The starting design is a 64-residue minibinder that lays its third helix against a helical face of the target, BAG family molecular chaperone regulator 1-like from Comatulida.

Target sequence: MDLIILHCQCKHKISVDNTEGNDLTVLDLKHAAANATNVPVESQKLIFKGKSLNDPSQLLQEVGLKNGSKVMLIGKKVDIEADVNFKKIKDIEKKTADFEKKQLEIQEEIQGIQKGFLPDDLVADALKRLQKRLAVCQEEFMRLLEQLDTLSIGENHMVIRSKRKATVQVIQGRLDFNDSLDKKIIDFSQP

Starting design: SPPTPEQAARMQAFAEELAERIADRPDEVIEGIPGQYTPELAKRLRAAVMMTKRRHILKKLLGE

A model of the two together, with the target as the first chain:
Amino acid sequence: MDLIILHCQCKHKISVDNTEGNDLTVLDLKHAAANATNVPVESQKLIFKGKSLNDPSQLLQEVGLKNGSKVMLIGKKVDIEADVNFKKIKDIEKKTADFEKKQLEIQEEIQGIQKGFLPDDLVADALKRLQKRLAVCQEEFMRLLEQLDTLSIGENHMVIRSKRKATVQVIQGRLDFNDSLDKKIIDFSQP
Amino acid sequence: SPPTPEQAARMQAFAEELAERIADRPDEVIEGIPGQYTPELAKRLRAAVMMTKRRHILKKLLGE
Repeated sequence: MDLIILHCQCKHKISVDNTEGNDLTVLDLKHAAANATNVPVESQKLIFKGKSLNDPSQLLQEVGLKNGSKVMLIGKKVDIEADVNFKKIKDIEKKTADFEKKQLEIQEEIQGIQKGFLPDDLVADALKRLQKRLAVCQEEFMRLLEQLDTLSIGENHMVIRSKRKATVQVIQGRLDFNDSLDKKIIDFSQP
Repeated sequence: SPPTPEQAARMQAFAEELAERIADRPDEVIEGIPGQYTPELAKRLRAAVMMTKRRHILKKLLGE
């Protein structure tokens, strides 16, 4: 169903559909409007012919909507780049990348020791220092996970929630890599 | 001297049980006397607490 959304003096031509091919609901319209206008579903007030569309399960044909109908949208759009949670996640991504570089340096040093580039009488102390540096990396990645966990992100902020999930997956990979480096040090220290 | 495999396993099991208790009750203070922990047990407890927190956060944020 093709509709015109009037928001902030702008006309948005949208296509309302669902994956099931069923009759379209007000909720389906709200999702399509959110994608077009960046107004979150929970912040939307839809007005058609002077009446608010308040029942998310109500069918669009029951309210008299048809192709070419104009629906007024009242609601504040979200500037994703200005969002406090998005900014926090971006900062966490930067810190994650900084500590990834530190892990790669540790990996290179472990490889050098494995190849015999360090005199034998210095190896034990070098391995202890590398383990301490891995522990610092692990502590920072855990701190970043805790910061992500404390963010208050609304259930309908799909873009920001997806960004958090992706960042958590990256940090998980960093922690798994940290474990693998620690295991290499332990294995090299064994007969 | 390093602990035997059996001693290490008991220390690890104790640390993991205590860490789960802490993670489920983040505001609860452990009433143990810190000075009675050996440096080895304290290290294992800290590691177990960190691993438990890691599992809980990852399950919450990735497990939906």

Positions up to 64 belong to the binder, and all higher numbers below belong to the target. The binder's Met50 rests on Gln138 and Met142, while Ile57, Leu58, Leu61 and Leu62 cover a stretch that includes Leu145, Leu148 and Val168. Lys53 forms a salt bridge with Glu146, Arg54 with Asp176 and Asp179, and Lys60 with Asp149.

All structures and binding effects here are computed predictions, not experimental measurements. Each candidate is built from and compared with the incumbent, the best design so far.

## Candidate 1

Q: How does K60A/L61M/L62I fare?

A: It is predicted to weaken binding greatly, and the starting design stays. No reliable placement emerges, so new contacts cannot be read. Alanine cannot keep Lys60's salt bridge to target Asp149, and reshaping both leucines may disturb the fit around Val168.

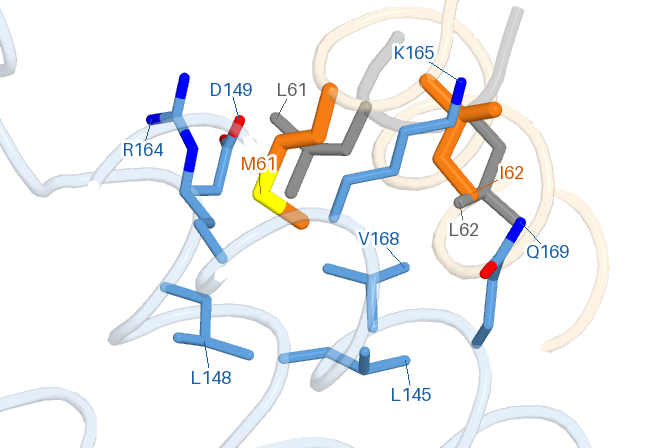
L61M and L62I near target Leu148, Arg164 and Val168, with old side chains gray, new ones orange and target residues blue. Only one of the repeated predictions is pictured each time, with dashes for its possible hydrogen bonds; some don't hold up in repeat predictions, and the text doesn't count them.

## Candidate 2

Q: What follows from M50Y/L61V?

A: It outperforms in silico and becomes the incumbent. Tyr50 keeps methionine's contacts with target Gln138 and Met142, reaches Leu175 and hydrogen-bonds to Asp179. The smaller Val61 holds Val168 and meets Lys165 but releases Leu148, Asp149 and Arg164. Tyrosine's broad ring and polar tip plausibly outweigh that loss, though the mutations are not tested separately.

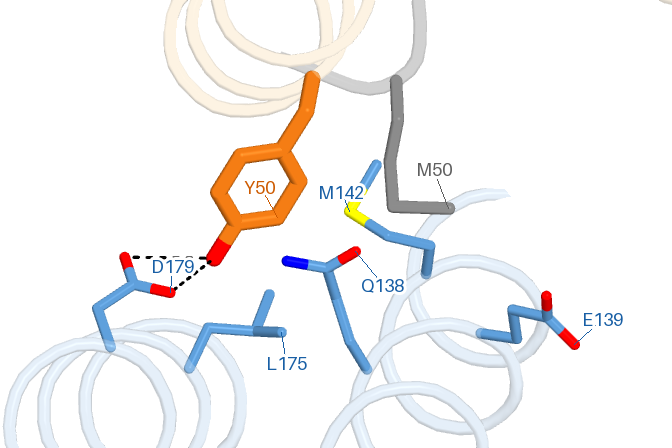
M50Y beside target Gln138, Met142, Leu175 and Asp179.

## Candidate 3

Q: What does R54Q/K60A do?

A: It ranks far lower. Arg54 had bridged target Asp176 and Asp179 and hydrogen-bonded to Gln172, while Lys60 paired with Asp149. Neither neutral replacement keeps a lasting contact, and the binder sits differently, suggesting that these positive charges help locate the helix.

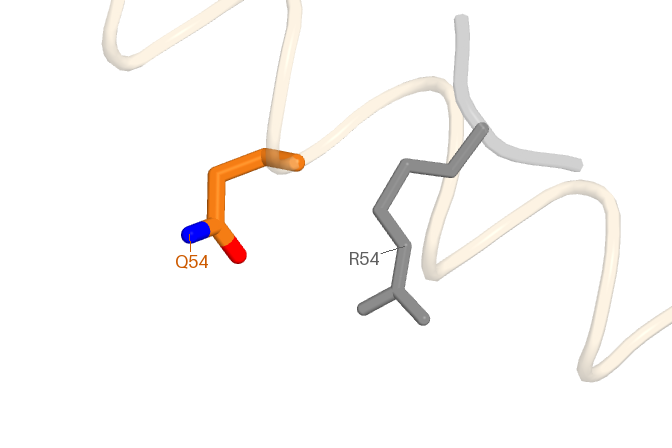
R54Q, with the old binder laid onto the new pose and no target residue close enough to draw.

## Candidate 4

Q: How does D27P/Q36M/E64Q compare?

A: It is predicted to be severely damaging. Pro27 removes a like-charge approach to target Glu146, but proline may strain the binder's second helix. Position 36 stays clear of the target. Gln64 gives up glutamate's salt bridges to Arg161 and Arg164, and Tyr50 loses Asp179. Any of these costs could contribute.

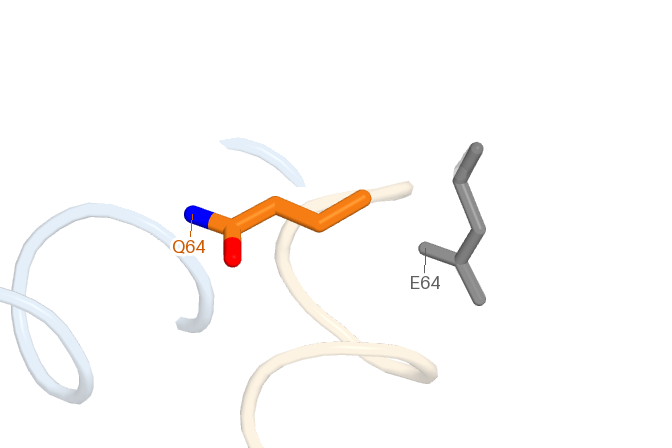
E64Q, with the old binder laid onto the new pose and no target residue within drawing range.

## Candidate 5

Q: What is the effect of I57L/L58I/E64K?

A: It is predicted to strengthen binding, and all three mutations carry forward. Leu57 keeps isoleucine's contacts with target Leu145, Glu146 and Asp149, while Ile58 adds Leu145 to the existing Gln172 contact. At the binder's tail, Lys64 trades the salt bridges to arginines for one with Asp149, also hydrogen-bonding to that residue's backbone. Val61 gains Leu148, and Tyr50's hydrogen bond moves from Asp179 to Gln138. Fuller nonpolar coverage and the new charge pairing may both help.

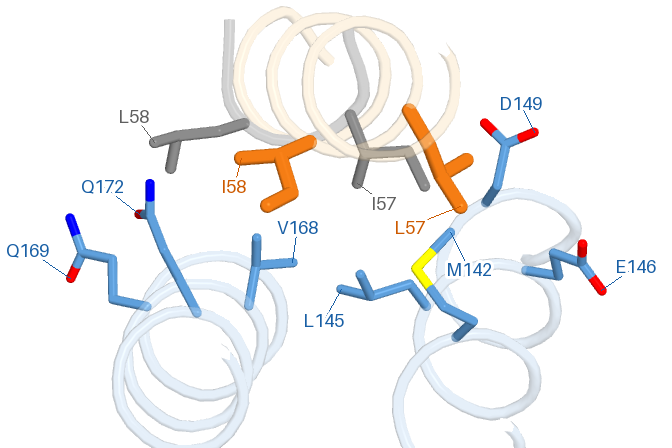
I57L and L58I near target Leu145, Glu146, Asp149 and Gln172.

## Candidate 6

Q: Where does L57A/K60Y rank?

A: Far lower, and without a trustworthy bound arrangement. Alanine is probably too short to cover target Leu145 as Leu57 does, and tyrosine lacks the charge that pairs Lys60 with Asp149.

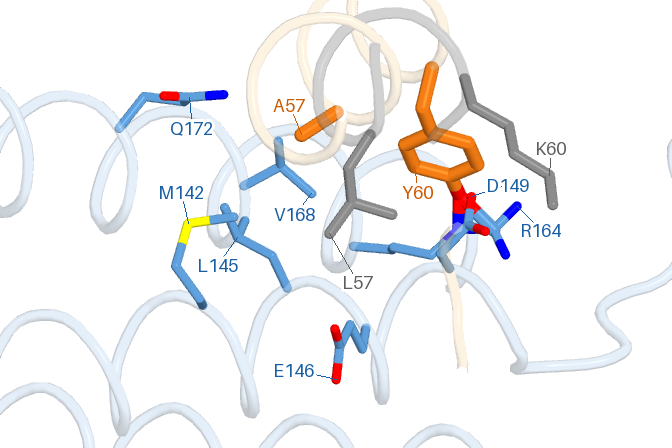
L57A and K60Y near target Leu145, Glu146 and Asp149.

## Candidate 7

Q: What happens with Y50S/L57Y/K60N?

A: The complex is predicted to be strongly destabilized, and the binder's position is uncertain. Serine removes the ring that lay against target Met142, tyrosine may crowd the site by Leu145, and asparagine cannot form a salt bridge to Asp149. Their shares cannot be separated.

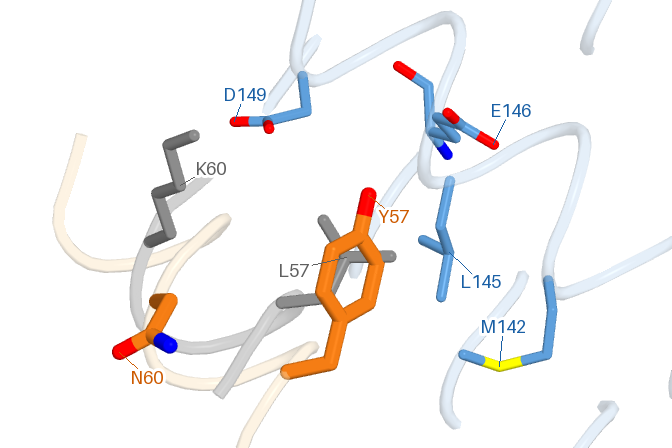
L57Y and K60N near target Met142, Leu145 and Asp149.

## Candidate 8

Q: How does L57I/I58V/L62F perform?

A: It underperforms in silico. Ile57 touches the same residues as leucine, but the shorter Val58 loses target Leu145, and Phe62 exchanges Val168 for Gln169. Val61 also leaves Leu148. Thinner nonpolar coverage is a likely cause, even though Tyr50 regains Leu175 and Asp179.

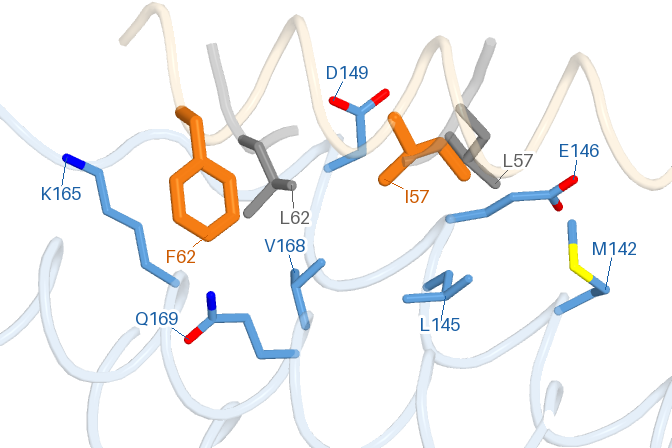
L57I and L62F near target Leu145, Lys165, Val168 and Gln169.

## Candidate 9

Q: What comes of K53R/R54N/K64D?

A: It is predicted to weaken binding sharply, with no dependable docking. Lys53 has no persistent contact in the incumbent, so suspicion falls more on its companions. Asn54 cannot form salt bridges to target Asp176 and Asp179, and Asp64 would bring negative charge to where lysine paired with Asp149.

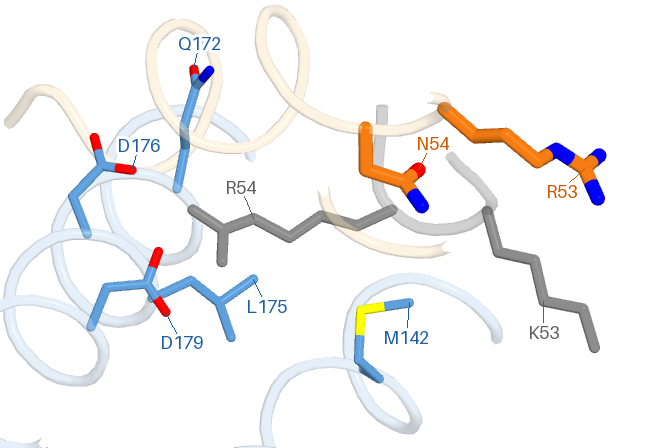
R54N and K53R laid onto the earlier design's pose, near target Met142, Asp176 and Asp179.

## Candidate 10

Q: How does Y50Q/M51Y measure up?

A: It ranks much lower. Gln50 preserves the hydrogen bond to target Gln138 but loses the ring's close fit against Gln138 and Met142. Position 51 only grazes Asp179 with either side chain, and Arg54 loses its bridge to Asp176. A hydrogen bond alone appears insufficient at position 50.

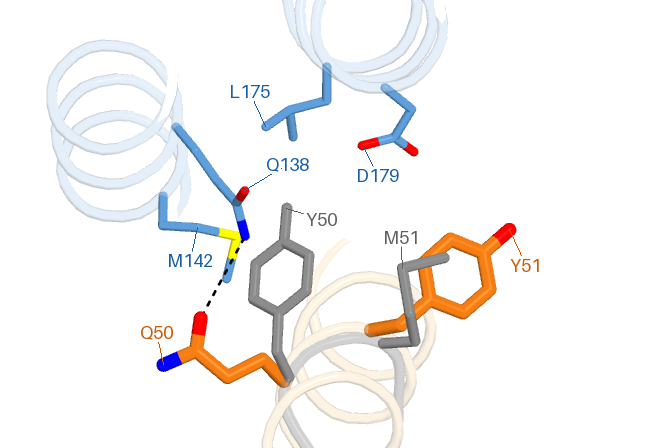
Y50Q and M51Y near target Gln138, Met142 and Asp179.

## Candidate 11

Q: What does R54M/K64Q change?

A: It underperforms by a wide margin in silico, and no convincing binding mode is found. Methionine could imitate arginine's nonpolar stem against target Met142 and Leu175, but not its attraction to Asp176 and Asp179. Gln64 likewise removes the charge facing Asp149.

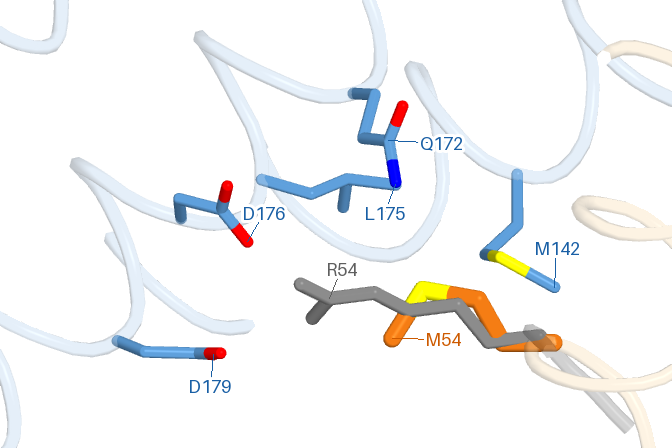
R54M laid onto the earlier design's pose, near target Leu175, Asp176 and Asp179.

## Candidate 12

Q: What results from R54A/K64F?

A: It is predicted to be damaging. Ala54 retains only target Met142, and Phe64 finds no lasting partner. The binder shifts, forming new salt bridges from its Glu16 to target Lys183 and its Arg44 to target Asp187. These may partly compensate, which could explain why the drop is milder than with other Arg54 replacements.

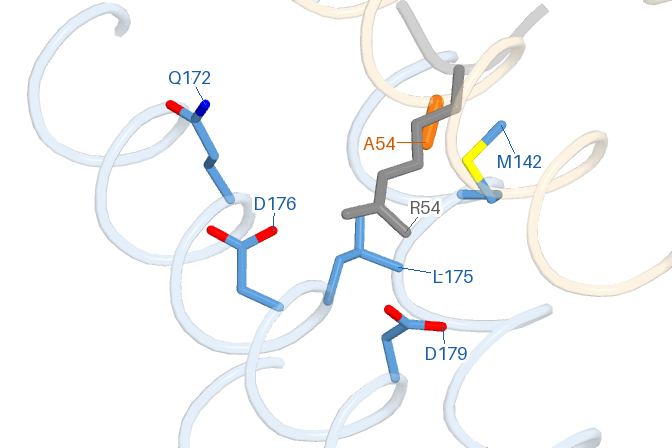
R54A near target Met142, Asp176 and Asp179.

## Candidate 13

Q: How does V61M/L62K/K64R fare?

A: It ranks lower. Met61 gains target Leu145, but Lys62 leaves Lys165 and Val168 to touch Gln169 and hydrogen-bond to Gln172. Arg64 loses Asp149 and sits near the like-charged Arg164. Keeping a positive charge at the tail thus does not guarantee keeping its partner.

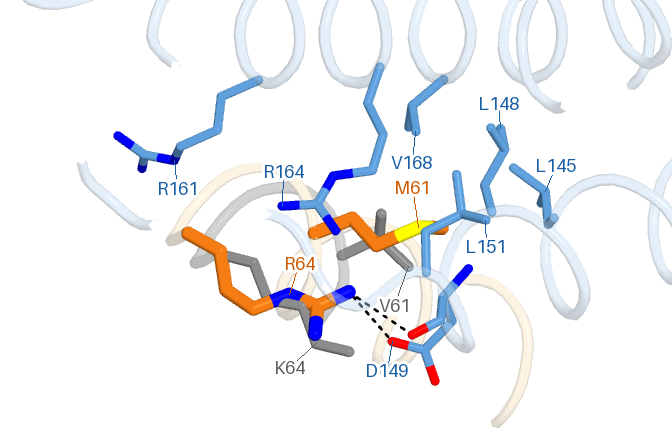
V61M and K64R near target Leu145, Asp149, Arg161 and Arg164.

## Candidate 14

Q: What is the outcome of Y50L/I58V?

A: It is predicted to destabilize the complex severely. Leu50 holds neither of tyrosine's target partners, Gln138 and Met142, and Val58 swaps Leu145 for Val168. Lys53 picks up Met142 and Glu146, apparently too little in return. Simply being nonpolar does not seem enough at position 50.

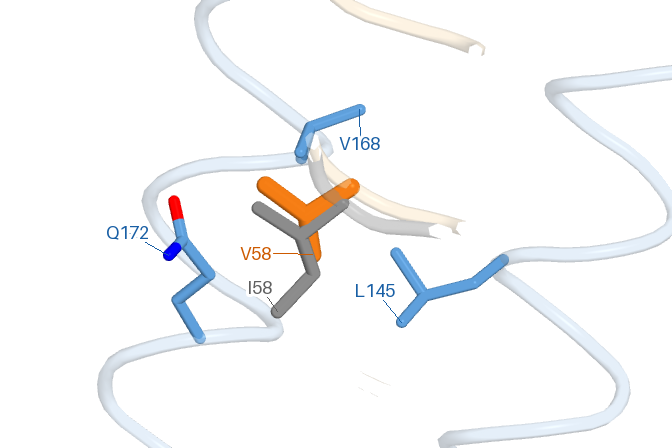
I58V near target Leu145, Val168 and Gln172.

## Candidate 15

Q: How does P34A/V61L compare?

A: It is predicted to be advantageous and becomes the incumbent. Leu61 keeps target Leu148, Asp149 and Val168 and exchanges Arg164 for Leu145, a natural partner for leucine. This restores the starting residue, now among different neighbours. Position 34 has no steady interface role, but alanine may suit the binder's second helix better than proline, so either mutation could contribute.

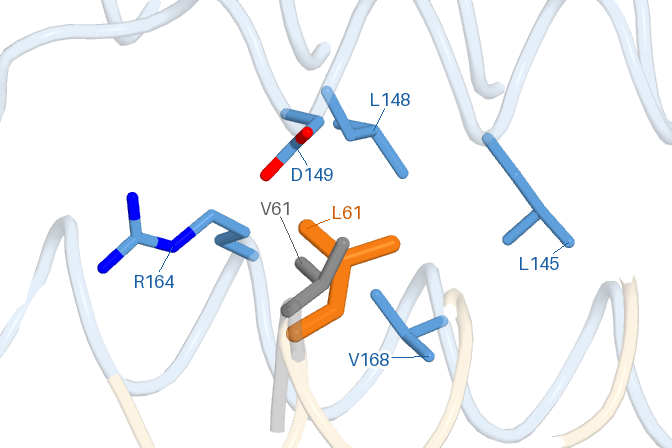
V61L among target Leu145, Leu148, Asp149 and Val168.

## Candidate 16

Q: What does L61P/L62R do?

A: It ranks far lower, and its placement is unresolved. Proline probably distorts the binding helix while removing leucine's reach to target Leu145 and Leu148. Arg62 would put a positive charge beside Lys165.

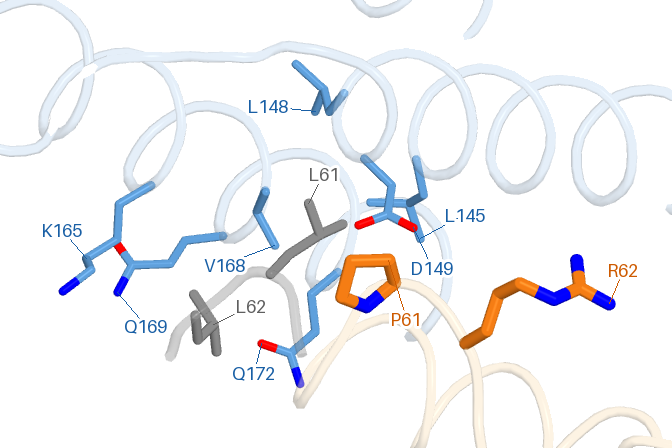
L61P and L62R laid onto the earlier design's pose, near target Leu148, Lys165 and Val168.

## What the target favors

Candidate 15 is the best overall. It carries P34A/M50Y/I57L/L58I/E64K relative to the start, ranks far higher than that design, and has a confidently predicted interface.

Final design: SPPTPEQAARMQAFAEELAERIADRPDEVIEGIAGQYTPELAKRLRAAVYMTKRRHLIKKLLGK

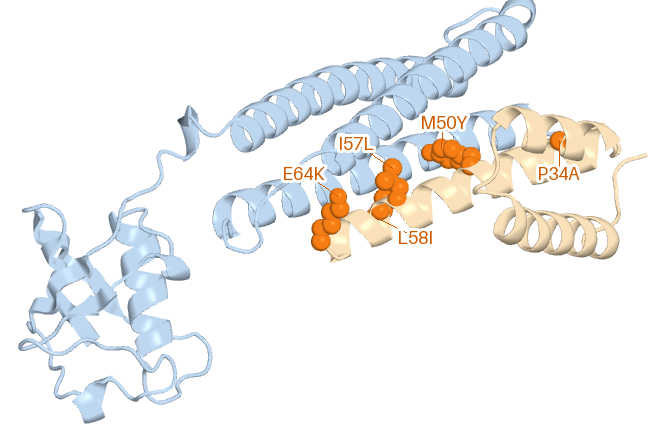
The final complex, with the target pale blue, the binder pale orange and side chains that differ from the start as orange spheres.

The predictions favor a helix with a nonpolar core flanked by positive charges, although every candidate combines mutations, so single-position preferences remain inferences. Leu57, Ile58 and Leu61 converge on target Leu145, with Leu61 also reaching Leu148 and Val168, and Leu62 covering Lys165 and Val168. Medium-sized aliphatic side chains suit this core. At one end, Tyr50 supplies both a ring against Met142 and a hydrogen bond to Gln138.

Arg54 complements target Asp176 and Asp179, while Lys60 and Lys64 pair with Asp149, the latter despite nearby Arg164. Every candidate that replaces Arg54 or Lys60 ranks lower. The predictions also argue against serine, glutamine or leucine at 50, alanine or tyrosine at 57, valine at 58, proline at 61, and aromatic or positively charged side chains at 62.